Mutations in a nanobody directed at a clostridial DUF370 protein

A lone tryptophan, in a loop just beyond a helix, marked the site examined on the target, a DUF370 domain-containing protein from Clostridia. The binder was a nanobody (VHH), and each design was made from the best one so far, called the parent. All structures and binding effects were predicted rather than measured, and may be mistaken.

Target sequence: MYLHIGNEMMVSLDELVMIIDMESSNYREATKEYLCYAAWDKRVVYVSDNTNNRSIIITKEKIFYSPISVDTLVKRAQM

Starting nanobody: QVQLQESGGGLVQAGGSLRLSCAVSGSIFSINAMGWYRQAPGKQREFVASILSRGSTKYRDSVKGRFTISRDNAKNTVYLQMNSLKPEDTAVYYCNAFDLFRPRFDEPPGYWGQGTQVTVSS

Structure prediction before any mutation:
Amino acid sequence: MYLHIGNEMMVSLDELVMIIDMESSNYREATKEYLCYAAWDKRVVYVSDNTNNRSIIITKEKIFYSPISVDTLVKRAQM
Amino acid sequence: QVQLQESGGGLVQAGGSLRLSCAVSGSIFSINAMGWYRQAPGKQREFVASILSRGSTKYRDSVKGRFTISRDNAKNTVYLQMNSLKPEDTAVYYCNAFDLFRPRFDEPPGYWGQGTQVTVSS
């Protein structure tokens, strides 16, 4: 099962680790540390031209910066 | 207004030691991962070492056992102790403060220093 993350890009739900809301900056320090650890050595993919990003999608091997909101991605994943 | 300043580079004979420092200045939120990368002339930038705020570390295989990364969280400073230096360690060493929420074109995301030259003579 695949999740559309913008610009015709898809990620397998089997590879999905987490989706992070870039528009919320209220993460606790321990949470930020965990997120950095989870993403630290992964390859970075910009879904668009690195402007107006709204979400970060972490998979087993990659980090995606996507213009799609977390709310929209969650709705898509539940379909 | 985050600034990273590397220091401690220089010229050293093979087998010698150097200690690099990276100070983070300016008003910033907590930086959860810091690390060192290096780039020799004509080569791509490569990972050297990283450290999380809770002390977990990673090293490139070729430096493991010779280099030690450490962190002073109160001062937002990271150190790289480089022992048993070899000519192949010659490079510009860059400090990186990883910030997942500030995407950049370079990998990994975050803030980068200007670099400090390390030259190991035979």
């Amino acid at each position: 099962m695949y999740l559309h993350i913008g610009n015709e890009m898809m990620v397998s739900l089997d590879e999905l680790v987490m989706i992070i809301d870039m528009e919320s900056s209220n993460y606790r320090e321990a949470t930020k540390e965990y997120l950095c650890y989870a993403a630290w050595d992964k390859r970075v993919v910009y879904v668009s031209d690195n402007t107006n990003n709204r979400s970060i999608i972490i998979t087993k091997e990659k980090i995606f910066y996507s213009p799609i909101s977390v709310d929209t991605l969650v709705k898509r994943a539940q379909m | 207004q985050v600034q990273l300043q590397e220091s401690g580079g220089g010229l050293v004979q093979a087998g010698g030691s150097l200690r690099l420092s990276c100070a983070v200045s300016g008003s910033i939120f907590s930086i959860n991962a810091m690390g060192w990368y290096r780039q020799a002339p004509g080569k791509q930038r490569e990972f050297v070492a990283s450290i999380l705020s809770r002390g977990s570390t990673k090293y490139r295989d070729s430096v493991k056992g010779r280099f030690t990364i450490s962190r002073d969280n109160a001062k937002n400073t990271v150190y790289l102790q480089m022992n048993s230096l070899k000519p192949e360690d010659t490079a510009v060493y860059y400090c990186n403060a990883f910030d997942l929420f500030r995407p950049r074109f370079d990998e990994p995301p975050g803030y980068w220093g200007q670099g400090t030259q390390v030259t190991v003579s035979s």

Residues were numbered sequentially along each chain, not by an antibody convention.

Design 1. Lys58Thr + Phe105Leu, in the binding loops CDR2 and CDR3, was inferior by the score to the starting nanobody. Both mutations shortened a side chain, one removing a positive charge and the other an aromatic ring. Neither nanobody could be placed reliably on the target, so contacts offered no explanation. The starting sequence remained the parent.

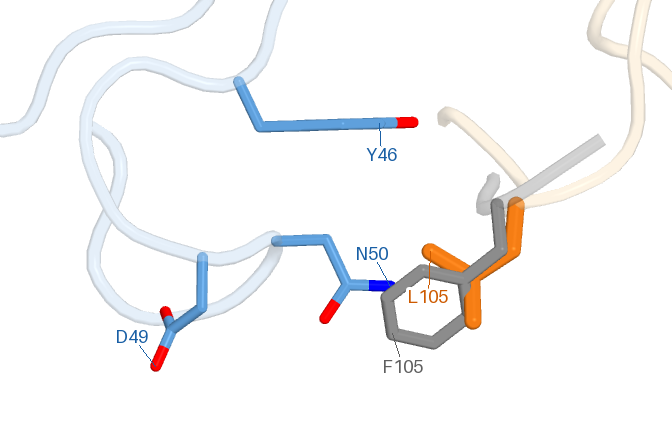
Phe105Leu is shown with target Tyr46, Asp49 and Asn50, the old side chain in gray, the new one in orange and target residues in blue. Only one of the repeated predictions is pictured each time, with dashes for its possible hydrogen bonds; the discussion ignores those that don't recur across predictions.

Design 2. With Gly35Phe + Leu52Phe + Arg104His + Phe105Pro, the modelled interface improved, and a defined pose emerged. Phe35 in CDR1 lay against the target's tryptophan, Trp40, while Phe52 in CDR2 met target Glu33, Cys36 and Tyr37. In CDR3, His104 and Pro105 only grazed target Tyr46. A ring in place of glycine plausibly gave the broad face of the tryptophan a partner, although no mutation could be credited separately. All four were carried forward.

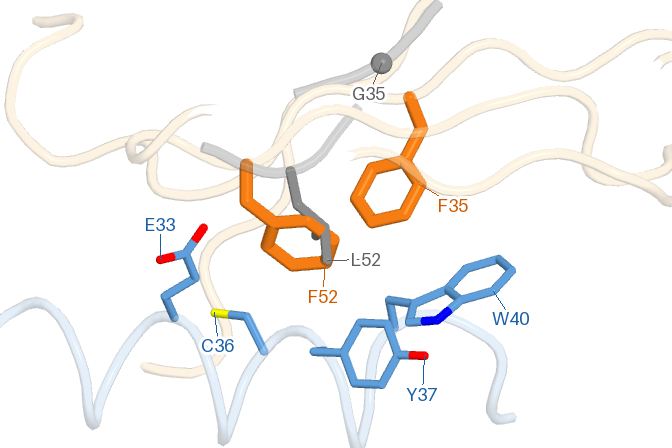
Leu52Phe and Gly35Phe are shown with target Glu33, Cys36, Tyr37 and Trp40.

Design 3. Pro103Gly + His104Tyr, both in CDR3, sent computed binding up sharply. Pro103 had rested against target Tyr46 and Tyr65, whereas Gly103 hydrogen-bonded to both through its backbone. Tyr104 made only light contact, as the histidine had. Elsewhere, binder Phe35 gained contact with target Cys36, binder Phe98 reached target Leu35, and framework Arg45 formed a backbone hydrogen bond to target Arg43. Glycine offers flexibility and an amide hydrogen that proline lacks, which may have let the loop settle closer, though its effect was not isolated. This design became the parent.

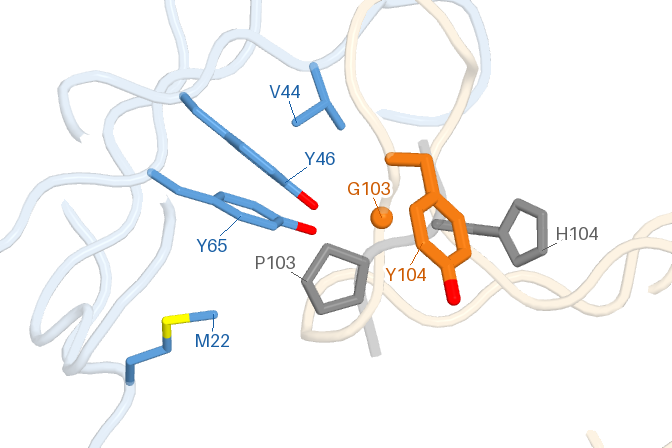
Pro103Gly and His104Tyr are shown with target Met22, Val44, Tyr46 and Tyr65.

Design 4. Phe35Thr + Phe101Trp + Glu107Ile + Pro108Arg was far inferior by the score and had no dependable pose. In the parent, Phe35 covered target Cys36 and Trp40, and Phe101 of CDR3 sat among target Ile20, Met22, Tyr27 and Ile56. Further along that loop, Glu107 bonded backbone to backbone with target Val44, and Pro108 brushed target Lys42 and Arg43. Removing one ring and enlarging another could have spoiled the nonpolar fit, but the four effects were inseparable. The parent was kept.

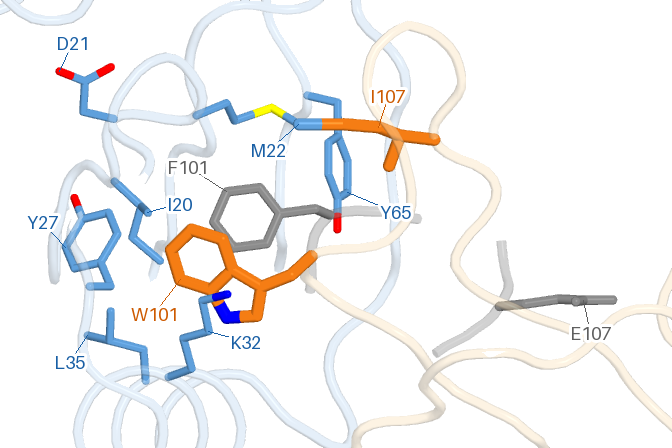
Phe101Trp and Glu107Ile are shown with target residues including Ile20, Met22, Tyr27 and Tyr65.

Design 5. The modelled interface deteriorated severely with Phe35Val + Lys58Trp + Gly103Trp + Pro109Tyr, and the nanobody's placement became uncertain. The design removed the ring that met target Trp40 and enlarged binder Lys58, which had only skimmed that residue. It also put bulky rings at CDR3 Gly103, beside the two target tyrosines, and at Pro109, which had nestled against target Val44 and Ile63. Lost packing and crowding were both possible causes, and none of the mutations was retained.

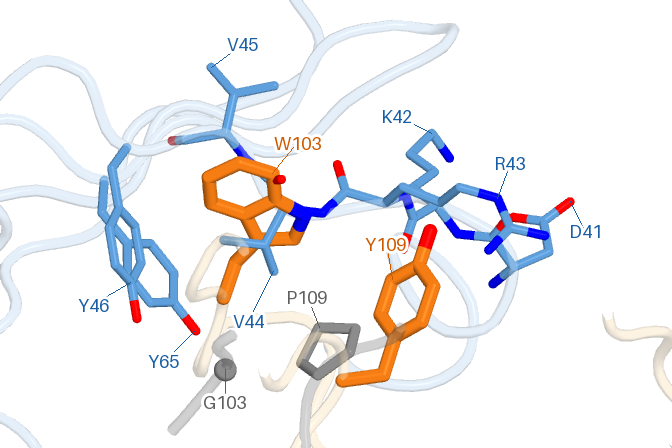
Gly103Trp and Pro109Tyr are laid onto the parent's pose, with target Asp41 through Tyr46 and Tyr65.

Design 6. Glu107Arg alone was expected to give a much weaker binder. The main-chain hydrogen bond between this CDR3 position and target Val44 gave way to a glancing contact. Binder Tyr104 gained a backbone bond to target Tyr46, but the contacts that binder Phe35, Arg45 and Phe98 had acquired in design 3 were lost. Reversing the charge near target Lys42 and Arg43 may have caused repulsion, suggesting that even a backbone contact depended on its side chain. Glu107 stayed.

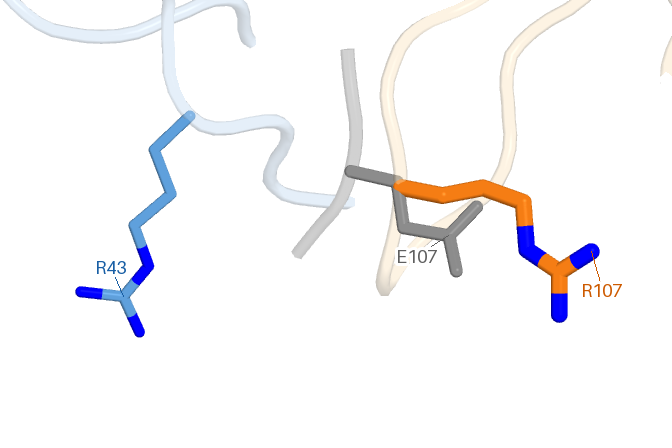
Glu107Arg is shown with target Arg43.

Design 7. Phe52Asn, in CDR2, was superior by the score. The phenylalanine had leaned on target Cys36 and Tyr37, while the smaller asparagine only brushed target Glu33. The ring introduced in design 2 was therefore dispensable. A compact polar amide may have suited the neighbourhood of that glutamate better, but the contacts alone did not explain the gain. This design became the parent.

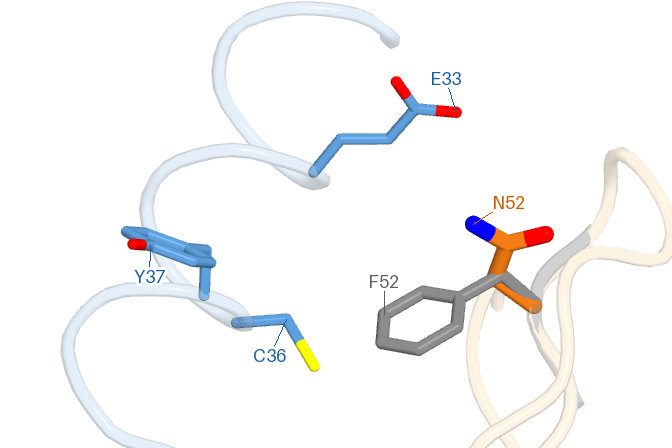
Phe52Asn is shown with target Glu33, Cys36 and Tyr37.

Design 8. After Asn32Trp + Phe101Thr + Gly103Trp + Glu107Tyr, computed binding went down steeply, and no reliable pose remained. Asn32 in CDR1 had lain against target Lys32. The three CDR3 positions had supplied, respectively, packing around target Ile20 and Met22, bonds to target Tyr46 and Tyr65, and pairing with target Val44. Threonine was probably too small and polar to replace Phe101, and tryptophan too bulky to replace Gly103, though any of the mutations could have contributed. The parent stood.

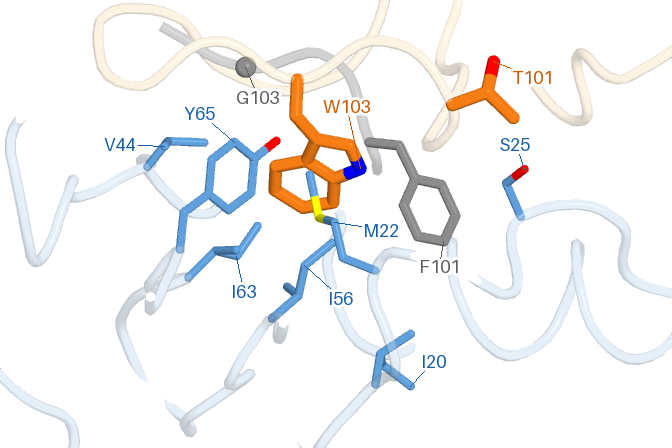
Phe101Thr and Gly103Trp are laid onto the parent's pose, with target residues including Ile20, Met22, Ile56 and Tyr65.

Design 9. Lys58Met + Asp106Trp proved far inferior by the score, leaving the complex poorly defined. Lys58 in CDR2 had made only marginal contact with target Trp40, whereas Asp106 in CDR3 shared a main-chain hydrogen bond with target Val44. A large ring in place of the short aspartate might have disturbed this pairing with the target strand, but a cost from the methionine could not be excluded. Both were discarded.

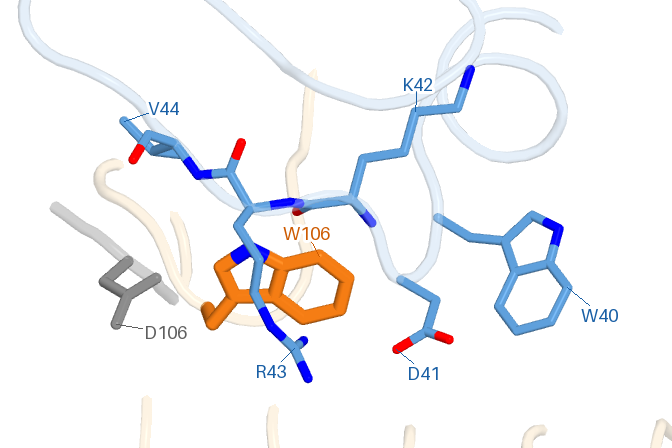
Asp106Trp is laid onto the parent's pose, with target Trp40 through Val44.

Design 10. With Gly103Ser + Tyr104Arg, the modelled interface deteriorated greatly. In CDR3, Ser103 pressed against target Tyr46 and Tyr65 without glycine's backbone bonds, and Arg104 bonded to Tyr46 through its own backbone. The pose shifted: binder Ile31 reached target Glu33, and binder Ala33 and Asn52 met target Trp40 as framework Phe47 left it. Binder Phe35 and Arg45 also lost target Cys36 and Arg43, respectively. Even a small side chain at position 103 may have displaced the loop, although the arginine could equally have been responsible. The parent was kept.

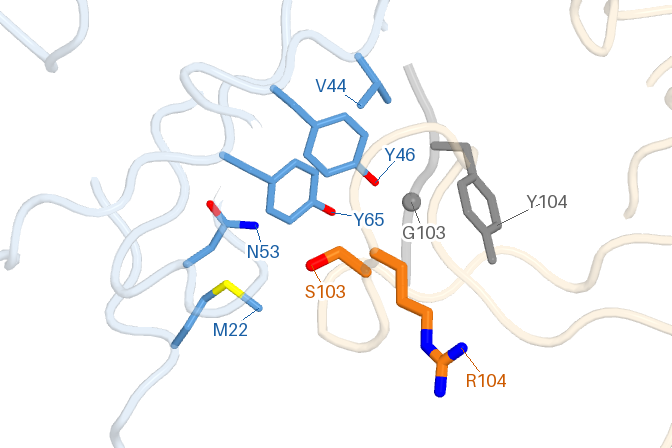
Gly103Ser and Tyr104Arg are shown with target Met22, Val44, Tyr46, Asn53 and Tyr65.

Design 11. A much weaker binder was expected from Leu100Val + Pro105Val, which could not be positioned with confidence. In the parent's CDR3, Leu100 reached target Leu35, Ile56, Ile58 and Ile63 while its backbone bonded to target Tyr65, and Pro105 lay on target Tyr46. The shorter valine may have fallen short of that aliphatic cluster, and losing proline may have loosened the loop. Neither mutation was adopted.

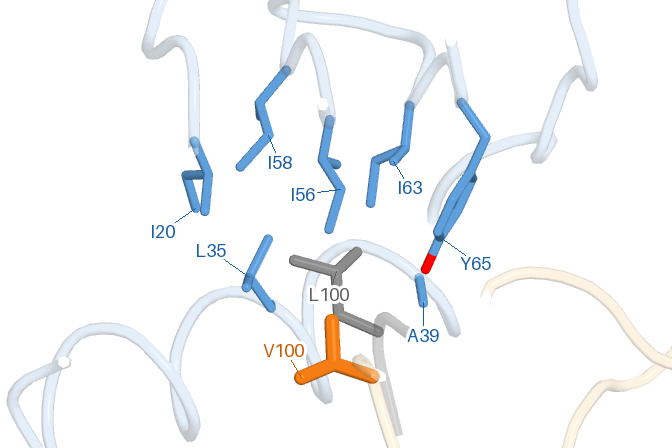
Leu100Val is shown with target residues including Leu35, Ile56, Ile58 and Ile63.

Design 12. Phe98Glu, a single CDR3 mutation, brought computed binding far down. Phe98 had covered Leu35, Cys36 and Ala39 on the target helix, and without it no trustworthy pose was found. This nonpolar patch offered a carboxylate little to compensate for leaving water, which probably accounted for the loss. Phe98 was retained.

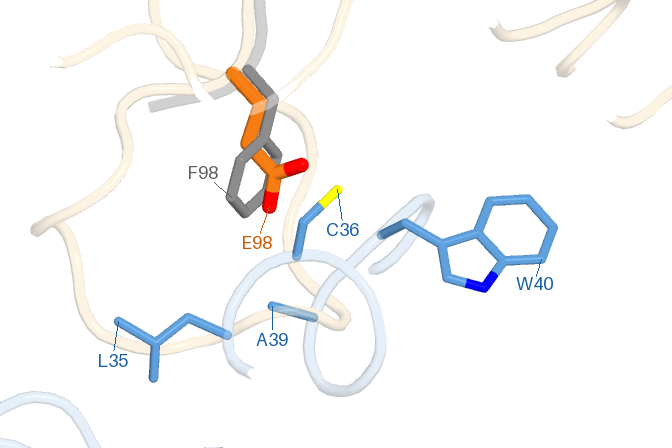
Phe98Glu is laid onto the parent's pose, with target Leu35, Cys36, Ala39 and Trp40.

Design 13. Leu100Trp + Pro105Leu was far inferior by the score and also lacked a settled pose. Tryptophan may have overfilled the space that binder Leu100 occupied among the target's leucine and isoleucines. Together with design 11, this suggested a narrow size preference. However, both designs also removed binder Pro105 from its place on target Tyr46, so the proline's loss could explain either result. The parent was unchanged.

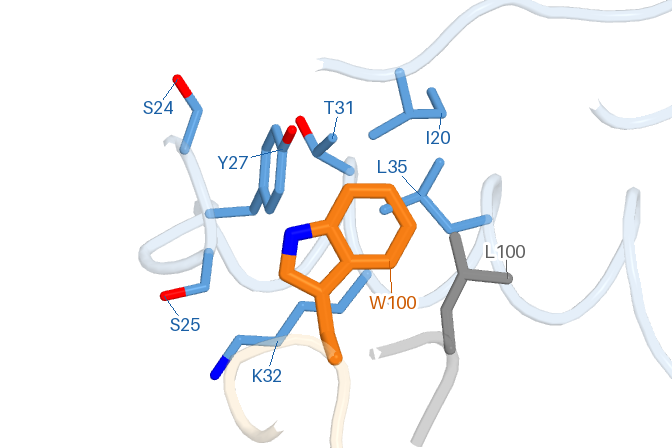
Leu100Trp is laid onto the parent's pose, with target residues including Ile20, Tyr27, Lys32 and Leu35.

Design 14. Gly103Arg made the modelled interface deteriorate markedly. The arginine extended along target Tyr46, Thr51, Asn53 and Tyr65, hydrogen-bonding to Asn53 and to the backbone of target Ser48 and Asn50. Yet glycine's backbone bonds disappeared and the nanobody moved. Its Ser50, Arg54 and Lys58 found new contacts, while its Phe35, Arg45 and Phe47 lost target Cys36, Arg43 and Trp40, respectively. The added contacts apparently could not make up for the close fit that glycine allowed, and Gly103 stayed.

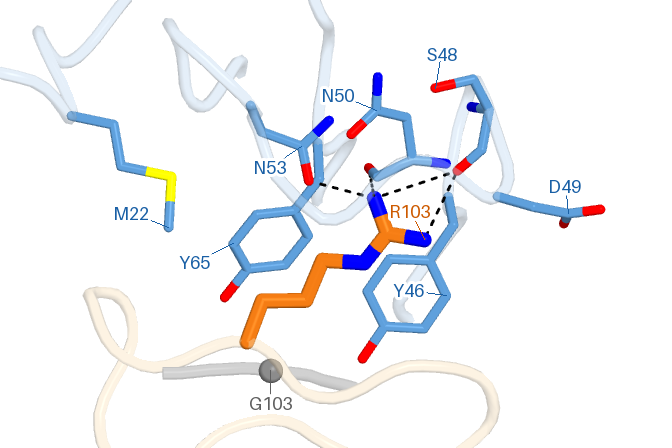
Gly103Arg is shown with the parent laid onto the new pose, beside target residues including Tyr46, Ser48, Asn50, Asn53 and Tyr65.

Design 15. Computed binding dropped sharply with Ser30Glu + Tyr104Ile. In CDR1, Ser30 had grazed target Lys32, but Glu30 found no steady partner despite its complementary charge. In CDR3, Ile104 exchanged tyrosine's light contacts with target Val44 and Tyr46 for a backbone bond to Tyr46. The pose shifted with the same gains and losses elsewhere as in design 10, which had also replaced Tyr104. The tyrosine may thus have helped shape the loop, though it was never mutated alone. The parent was retained.

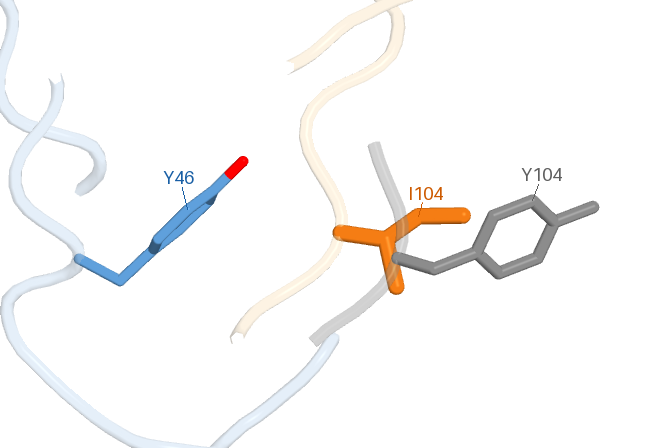
Tyr104Ile is shown with target Tyr46, the parent laid onto the new pose.

Design 16. Phe35Leu + Phe101Tyr + Tyr104Phe + Asp106Leu was expected to be a far weaker binder. Binder Leu35 held no steady contact where the ring had met target Cys36 and Trp40. In CDR3, Tyr101 kept target Ile20, Met22 and Tyr27 but lost Ile56, Phe104 remained peripheral, and Leu106 gave up the main-chain bond to target Val44. Binder Arg45, Leu100 and Gly103 also lost their links to target Arg43, Ile58 and Tyr65, respectively. Several modest misfits may have added up, and the design was set aside.

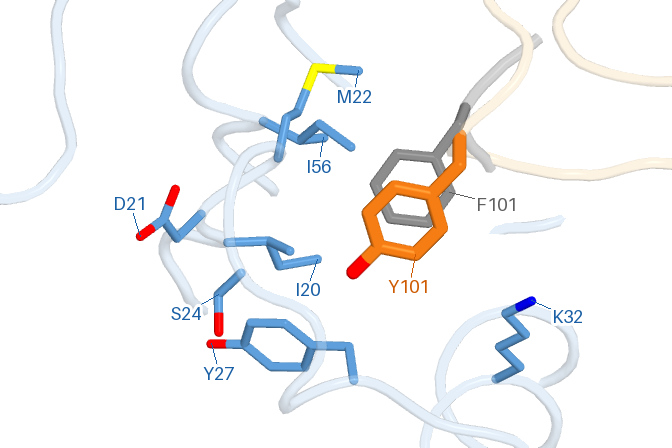
Phe101Tyr is shown with target residues including Ile20, Met22, Tyr27 and Ile56.

Design 7 was the best overall. It differed from the start by Gly35Phe + Leu52Asn + Pro103Gly + Arg104Tyr + Phe105Pro, was far superior to it by the score, and had a confidently predicted interface.

Final nanobody: QVQLQESGGGLVQAGGSLRLSCAVSGSIFSINAMFWYRQAPGKQREFVASINSRGSTKYRDSVKGRFTISRDNAKNTVYLQMNSLKPEDTAVYYCNAFDLFRGYPDEPPGYWGQGTQVTVSS

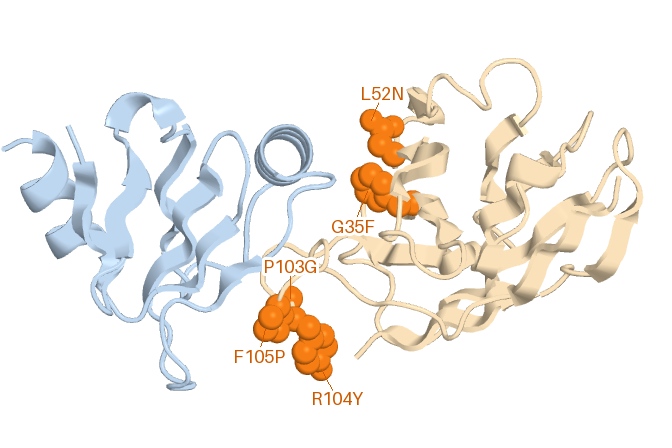
The whole final complex is shown with the target in pale blue, the binder in pale orange and the side chains that differ from the start as orange spheres.

For this target, the predictions favored an interface carried mainly by CDR3. Its nonpolar side chains covered the target's hydrophobic surface: Phe98 on the helix, Leu100 in the aliphatic cluster, Phe101 beside target Met22 and Tyr27, and Pro105 and Pro109 on the strands. Its backbone supplied hydrogen bonds, from Gly103 to target Tyr46 and Tyr65 and from Asp106 and Glu107 to target Val44. Around this loop, the binder's aromatic Phe35 and Phe47 met target Trp40, framework Tyr37 and Arg45 bonded to target Asp41 and Arg43, and CDR2 Arg54 formed a salt bridge with target Glu33.

The clearest predicted preferences came from single mutations in the binder: asparagine over phenylalanine at 52, phenylalanine over glutamate at 98, glycine over arginine at 103, and glutamate over arginine at 107. Combined mutations gave less certain support for keeping Phe35, Leu100, Phe101, Tyr104, Pro105 and Asp106. The predictions disfavored charge against the nonpolar helix face, resizing of well-packed side chains, and new contacts gained at the expense of the existing CDR3 backbone bonds.